# Substitutions in a minibinder against an aminomethyltransferase C-terminal domain-containing protein

Target, from Bacteroidota: MPANLPFTKDFTARPILEAQKSAGPSRKLVGFEMIDKGIARHDYEICDKDGNPIGKVTSGTQAPSLGKAIGLGYVQTAFTVIDTEIFIKVRNSLLKAKVVKVPFA

Starting binder: SEDELMDFIRNMPMSENIDKHLSRLLRRLMRMVEKYPSKKRIDFANRIMMRMMDELQNDPEVAKRVAKMSDEEFDKILDEIDKEFDELESQ

A model of the two together, with the target as the first chain:
Amino acid sequence: MPANLPFTKDFTARPILEAQKSAGPSRKLVGFEMIDKGIARHDYEICDKDGNPIGKVTSGTQAPSLGKAIGLGYVQTAFTVIDTEIFIKVRNSLLKAKVVKVPFA
Amino acid sequence: SEDELMDFIRNMPMSENIDKHLSRLLRRLMRMVEKYPSKKRIDFANRIMMRMMDELQNDPEVAKRVAKMSDEEFDKILDEIDKEFDELESQ
Repeated sequence: MPANLPFTKDFTARPILEAQKSAGPSRKLVGFEMIDKGIARHDYEICDKDGNPIGKVTSGTQAPSLGKAIGLGYVQTAFTVIDTEIFIKVRNSLLKAKVVKVPFA
Repeated sequence: SEDELMDFIRNMPMSENIDKHLSRLLRRLMRMVEKYPSKKRIDFANRIMMRMMDELQNDPEVAKRVAKMSDEEFDKILDEIDKEFDELESQ
């Protein structure tokens, strides 16, 4: 049997399981795009508009063909609605970003 | 409890490993999209990333497996993804 990719082959054959209800996580992994110029880097703090911590960046990269910088992060579930503004803390600055439905939009 | 403490200790390095693998996946998918940008390749990259994110959040056995993967084991997954990208344009 050729490659056993646990994720790639499942995309076309299996419905996405939605483990919901009961003890959902207090934070969720989301994609975001940067509105202010800058790159979100691993372990940077994610904040609300007032600078209160709400999460953390897992990774970020420039996406020239998309015309933006993008990233992934964990954020408190209340801040995961698509188009929610979130802020990446870089030293003493808050850089505005936006939660997106898919990271490569 | 002692069981809760042991679980905490066991999970600390696995969280960083998951973050590392997610970072490598994000960068590999972006590199593949930038190589030959197209709606088909962008859609494929999104399907892969969203599935990985969903599985990590919703399936503890997937999360545990990915957390235990070495760089070399995860590279095999990334190499298979590269093959899938190559096959997109041949269809």

The site spans the target's strands at Lys28–Gly31, Thr58–Thr61 and Ile70–Leu72, a helical turn around Ser65, the His42 loop and both chain ends, including Phe104. The helical binder meets it mainly through helices 2 and 3.

All structures and outcomes here come from computational prediction and assessment of the interface, not from measurement. Each design is made from and compared with the template, the best binder so far. Residues belong to the binder unless marked as the target's.

## Design 1

What follows from Glu80 to Gln with Glu84 to Thr, in helix 5?

Result: The design comes out far behind in the prediction, with no reliable placement. Glu80 rested against target Leu5 and Glu84 grazed target Thr8, modest contacts that do not explain the loss.

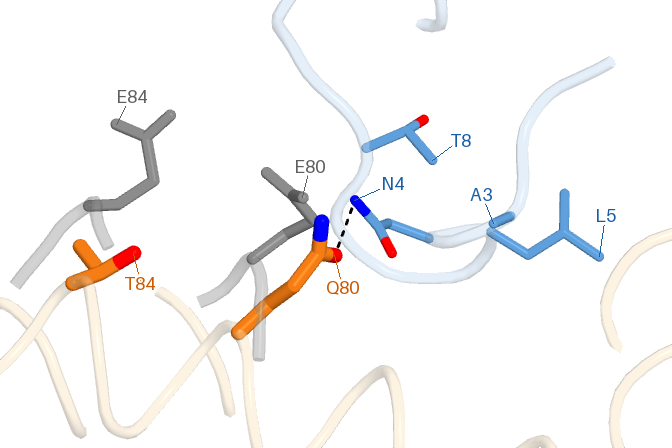
Glu80 to Gln and Glu84 to Thr near target Leu5 and Thr8, with old side chains gray, new ones orange and target residues blue. Only one of the repeated predictions is pictured each time, with dashes for its possible hydrogen bonds; some don't hold up in repeat predictions, and the text doesn't count them.

## Design 2

How does Gln57 to Asn fare in helix 3?

Result: It is predicted to bind more tightly and becomes the template. Both amides touch target Lys28 and Leu29 and hydrogen-bond to the latter's backbone. The shorter one may do so with less flexibility to lose.

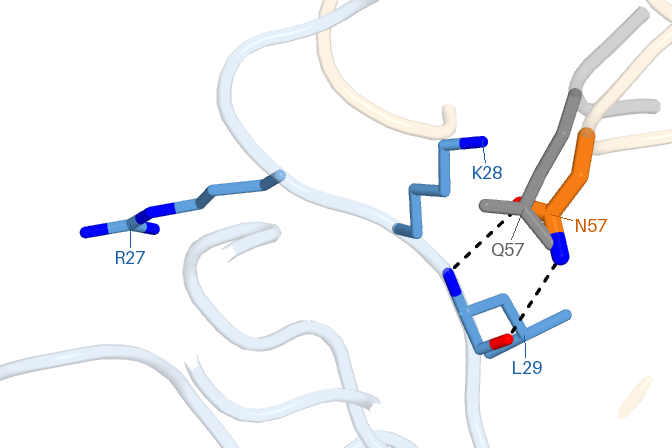
Gln57 to Asn beside target Lys28 and Leu29.

## Design 3

What does Leu26 to Ala do in helix 2?

Result: Predicted binding is much weaker, and the binder's position is uncertain. Leucine lay against target Ser59, Thr61, Leu72 and Phe104. A methyl group probably leaves this central space unfilled.

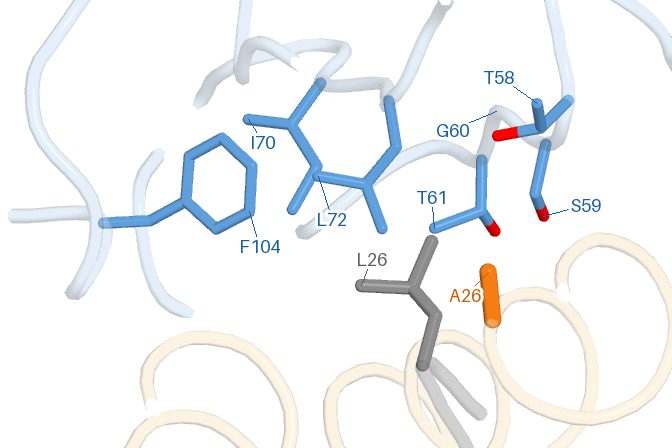
Leu26 to Ala among target Ser59, Thr61, Leu72 and Phe104.

## Design 4

What is the effect of Asn11 to Tyr, in helix 1?

Result: This design falls far behind in the prediction. Asparagine had no stable partner, whereas tyrosine reaches target Lys21. The binder shifts and Met30 leaves target Ile70, so the new contact may come at the expense of the overall fit.

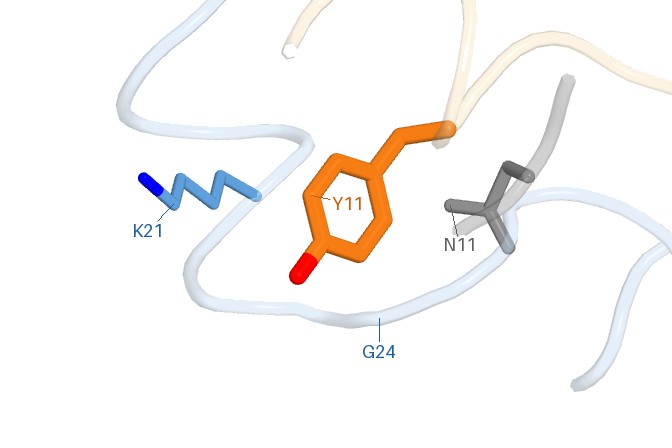
Asn11 to Tyr near target Lys21, with the old binder overlaid on the new pose.

## Design 5

How do Asn46 to Arg and Asn57 to Lys fare together in helix 3?

Result: Much weaker binding is predicted, with no dependable pose. Asn46 hydrogen-bonded to the backbone of target Phe104, and Asn57 to that of target Leu29. Long cationic side chains may fit these spots poorly, though either substitution could be responsible.

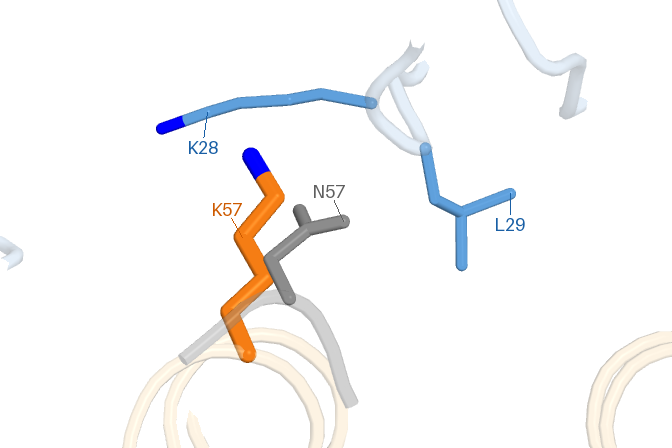
Asn57 to Lys near target Lys28 and Leu29, overlaid on the template's pose.

## Design 6

What happens with Leu26 to Phe in helix 2 and Glu84 to Gln in helix 5?

Result: The pair comes out ahead in the prediction, and both enter the template. Phenylalanine keeps leucine's partners and adds target Gly60, Ile70 and Gly71, while Gln84 only skims target Ala3 and Asn4. The binder shifts, and Asp19 gains hydrogen bonds to target His42 and Thr58. A ring covering the glycine-rich surface plausibly helps, although its effect is not isolated.

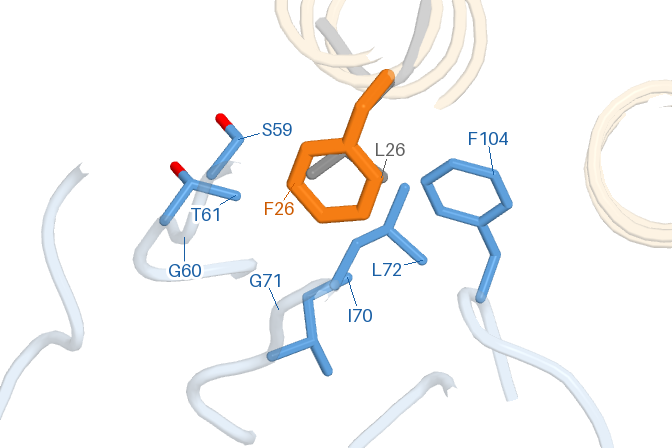
Leu26 to Phe beside target Gly60, Ile70, Gly71 and Phe104.

## Design 7

Where does Asp19 to Phe, in helix 2, leave the binder?

Result: It lands far behind in the prediction. The ring touches target His42 and Lys56–Thr58 but cannot make aspartate's hydrogen bonds. The binder moves, taking Leu29 and Met30 off target Phe104, which suggests that bulk at this polar spot disturbs the hydrophobic center.

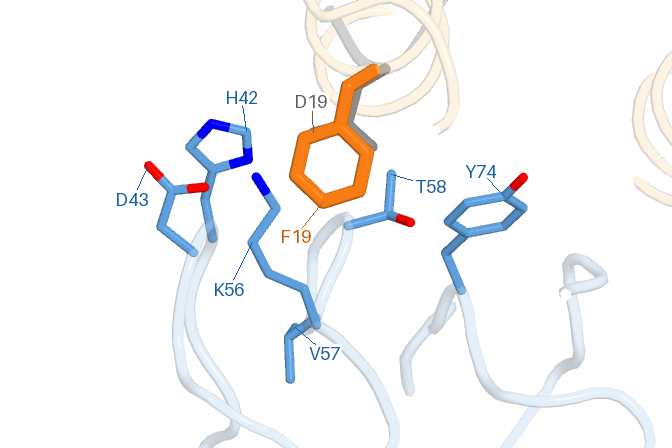
Asp19 to Phe near target His42, Lys56 and Thr58.

## Design 8

What comes of Glu34 to Asp in helix 2 with Gln84 to Lys in helix 5?

Result: Predicted binding is about the same, and the template stays. Despite a shift in pose, aspartate retains glutamate's hydrogen bonds to the backbone and side chain of target Ser65. Lys84 gives up only a faint contact with the target's N-terminal stretch.

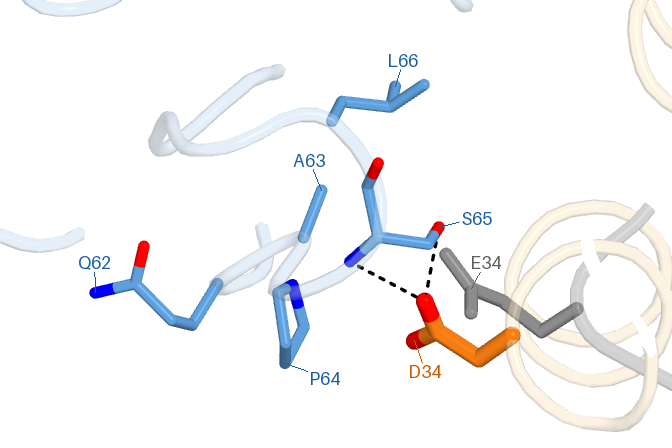
Glu34 to Asp beside target Pro64 and Ser65.

## Design 9

And Glu34 to Asp alone?

Result: The design comes out level in the prediction and is not carried forward. The bonds to target Ser65 persist, so either carboxylate length seems to serve. Asp19 loses its hydrogen bond to target His42 with no evident net cost.

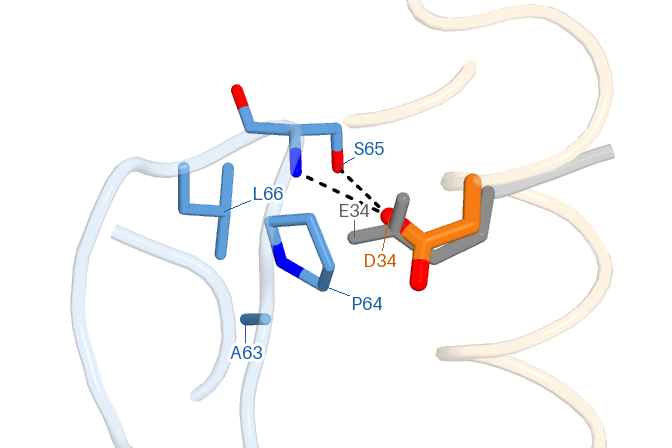
Glu34 to Asp near target Ser65 and Leu66.

## Design 10

How do Ile18 to Phe in helix 2 and Asn58 to Pro in helix 3 fare?

Result: They are predicted to weaken binding greatly, leaving the pose unresolved. Ile18 only brushed target Tyr74, and Asn58 had no lasting contact. Proline could distort the helix beside Asn57, or the ring could crowd its neighbors.

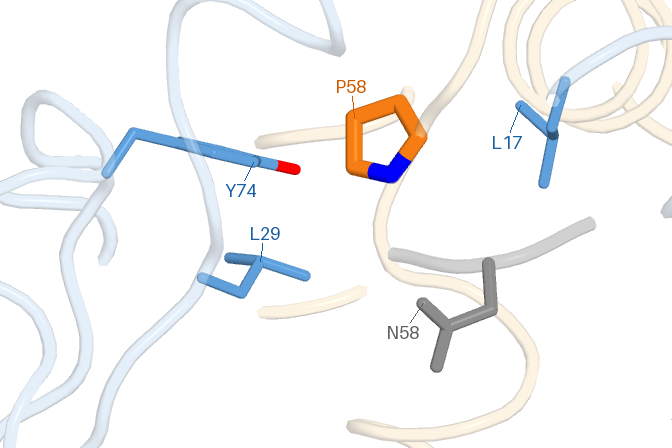
Asn58 to Pro near target Leu17, Leu29 and Tyr74, overlaid on the template's pose.

## Design 11

What does Ala45 to Gly do in helix 3?

Result: The design comes out behind in the prediction. Alanine's methyl group touched target Phe104. Glycine loses that contact, and Leu29 and Met30 lose the ring too, suggesting that even a small side chain helps enclose it.

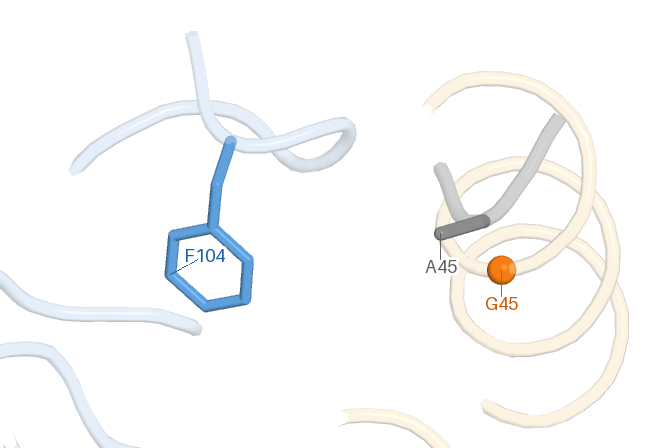
Ala45 to Gly beside target Phe104.

## Design 12

What is the outcome of Glu34 to Met, in helix 2?

Result: Weaker binding is predicted. Methionine settles against target Pro64 in a shifted pose, and the hydrogen bonds to target Ser65 vanish. Nonpolar contact apparently cannot replace them.

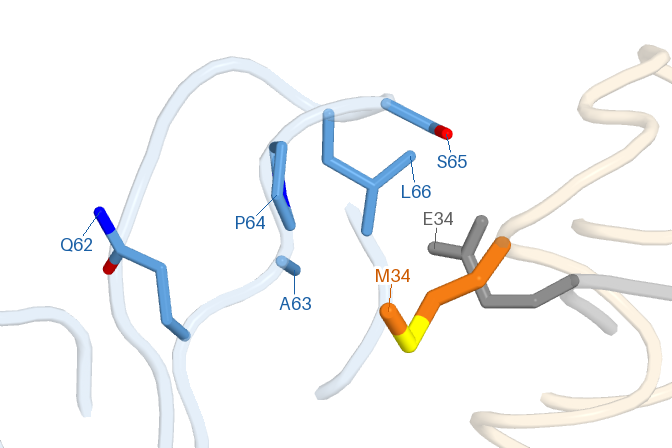
Glu34 to Met near target Pro64 and Ser65.

## Design 13

What follows from Met30 to Tyr with Glu34 to Asn, both in helix 2?

Result: The prediction puts this pair far behind. Tyrosine keeps target Phe104 but trades target Thr61 and Ala63 for Ile70. Asparagine still bonds to the side chain of target Ser65, but its backbone partner becomes target Gln62. The binder shifts, and Leu29 and Ile42 leave target Phe104. Either tyrosine's bulk or the altered bonding could be the cause.

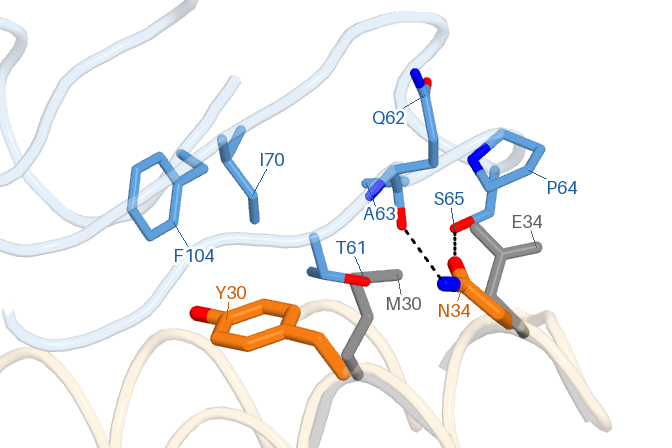
Met30 to Tyr and Glu34 to Asn among target Gln62, Ser65, Ile70 and Phe104.

## Design 14

How do Ser23 to Lys in helix 2 and Gln84 to Glu in helix 5 compare?

Result: Predicted binding hardly changes, so the template stands. Serine grazed target Thr58 and Ser59, while lysine lies against target His42 and Ser59. Glu84 hydrogen-bonds to the backbone of target Ala3. That glutamate can return here hints that Phe26 drove the gain in design 6, though Lys23 could mask a loss.

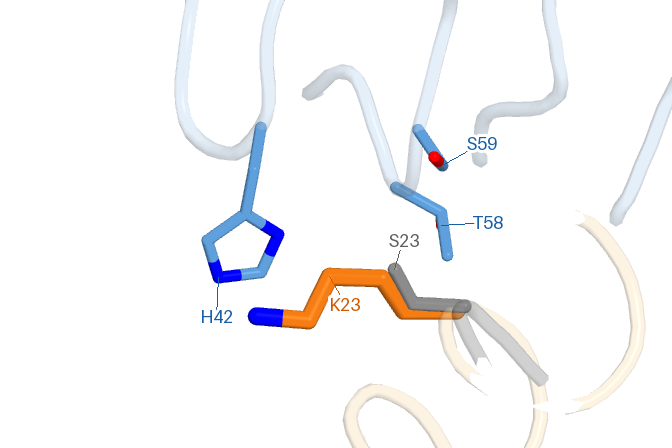
Ser23 to Lys near target His42, Thr58 and Ser59.

## Design 15

What happens with Met49 to Gln, in helix 3?

Result: The two come out even in the prediction, and methionine stays. The pose shifts, yet glutamine touches the same target Leu72, Pro103 and Phe104. Length and shape may matter more here than polarity.

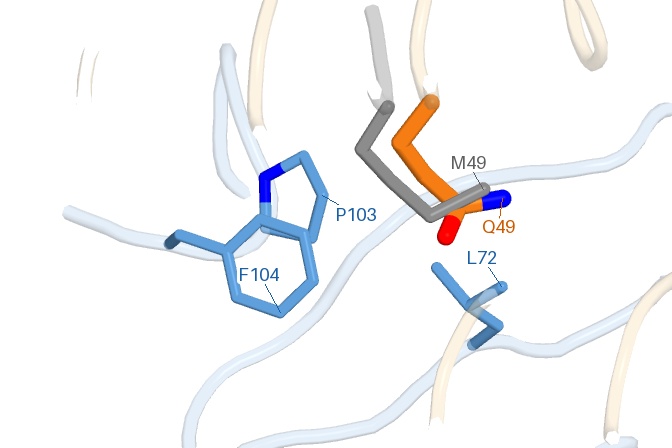
Met49 to Gln beside target Leu72, Pro103 and Phe104.

## Design 16

How does Asn46 to Asp fare in helix 3?

Result: It is predicted to bind more weakly. Aspartate hydrogen-bonds to the backbone of target Phe104 and Ala105, but exchanges asparagine's packing against target Val102 and Phe104 for Pro103. Leu29 also leaves target Phe104. A charge may suit this largely nonpolar segment less well than an amide.

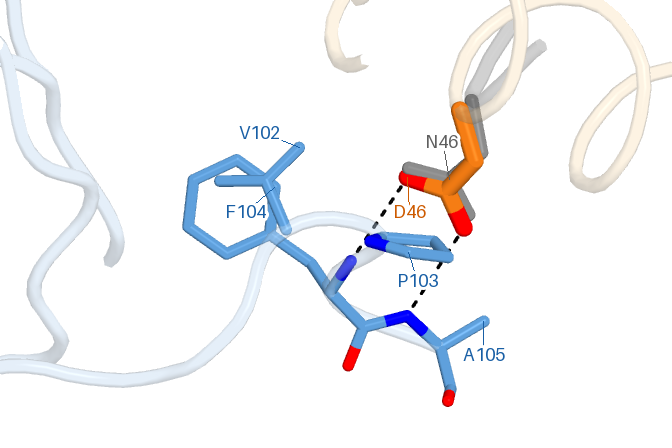
Asn46 to Asp along target Val102 to Ala105.

## Design 17

What comes of Met30 to Lys in helix 2 with Glu61 to Trp in helix 4?

Result: The design drops far behind in the prediction and cannot be placed reliably. Met30 nestled against target Thr61, Ala63 and Phe104, whereas Glu61 had no consistent partner. Burying lysine's charge is a plausible cause, but tryptophan may contribute.

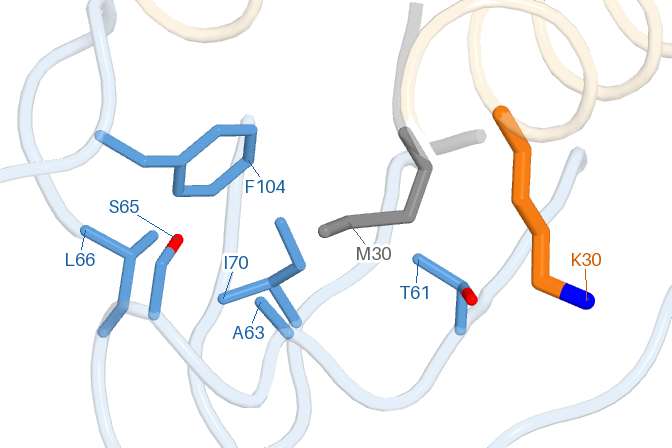
Met30 to Lys near target Thr61, Ala63 and Phe104.

## Design 18

What is the effect of Val33 to Gly, in helix 2?

Result: Predicted binding is far weaker. Only a light touch on target Ser65 is lost directly, but the binder shifts and Leu29 and Met30 leave target Phe104. Glycine may loosen the helix that presents them.

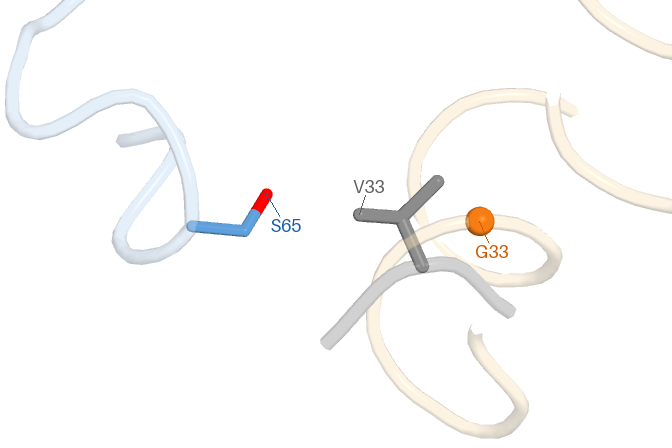
Val33 to Gly near target Ser65.

## The resulting binder

Design 6 is the best overall, carrying Gln57 to Asn, Leu26 to Phe and Glu84 to Gln. It comes out far ahead of the start in the prediction, with a confidently modelled interface.

Final sequence: SEDELMDFIRNMPMSENIDKHLSRLFRRLMRMVEKYPSKKRIDFANRIMMRMMDELNNDPEVAKRVAKMSDEEFDKILDEIDKQFDELESQ

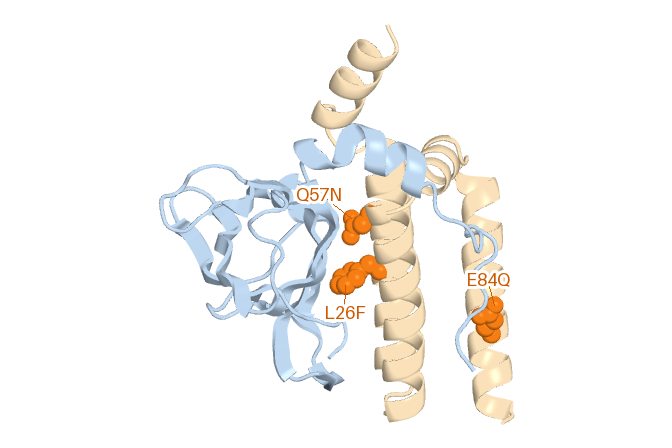
The final complex, with the target pale blue, the binder pale orange and side chains that differ from the start as orange spheres.

## What the predictions favor

The predictions favor enclosing target Phe104 with the binder's nonpolar Phe26, Leu29, Met30, Ile42 and Ala45. Every design seen to separate Leu29 from that ring falls behind. Position 26 suits a large hydrophobic side chain, apparently best an aromatic one, while 49 accepts methionine or glutamine.

Around this center, they favor polar side chains: asparagine at 46 and 57 for the backbone of target Phe104 and Leu29, glutamate or aspartate at 34 for target Ser65, and aspartate at 19 near target His42 and Thr58. Positions 23 and 84 appear more tolerant, though they are varied only in pairs.

They disfavor alanine at 26, glycine at 33 or 45, methionine at 34, aspartate at 46, and the aromatic rings tried at 11 and 19. Replacing Met30, lysine at 57, arginine at 46 and proline at 58 also look risky, with less certainty because each comes with another substitution.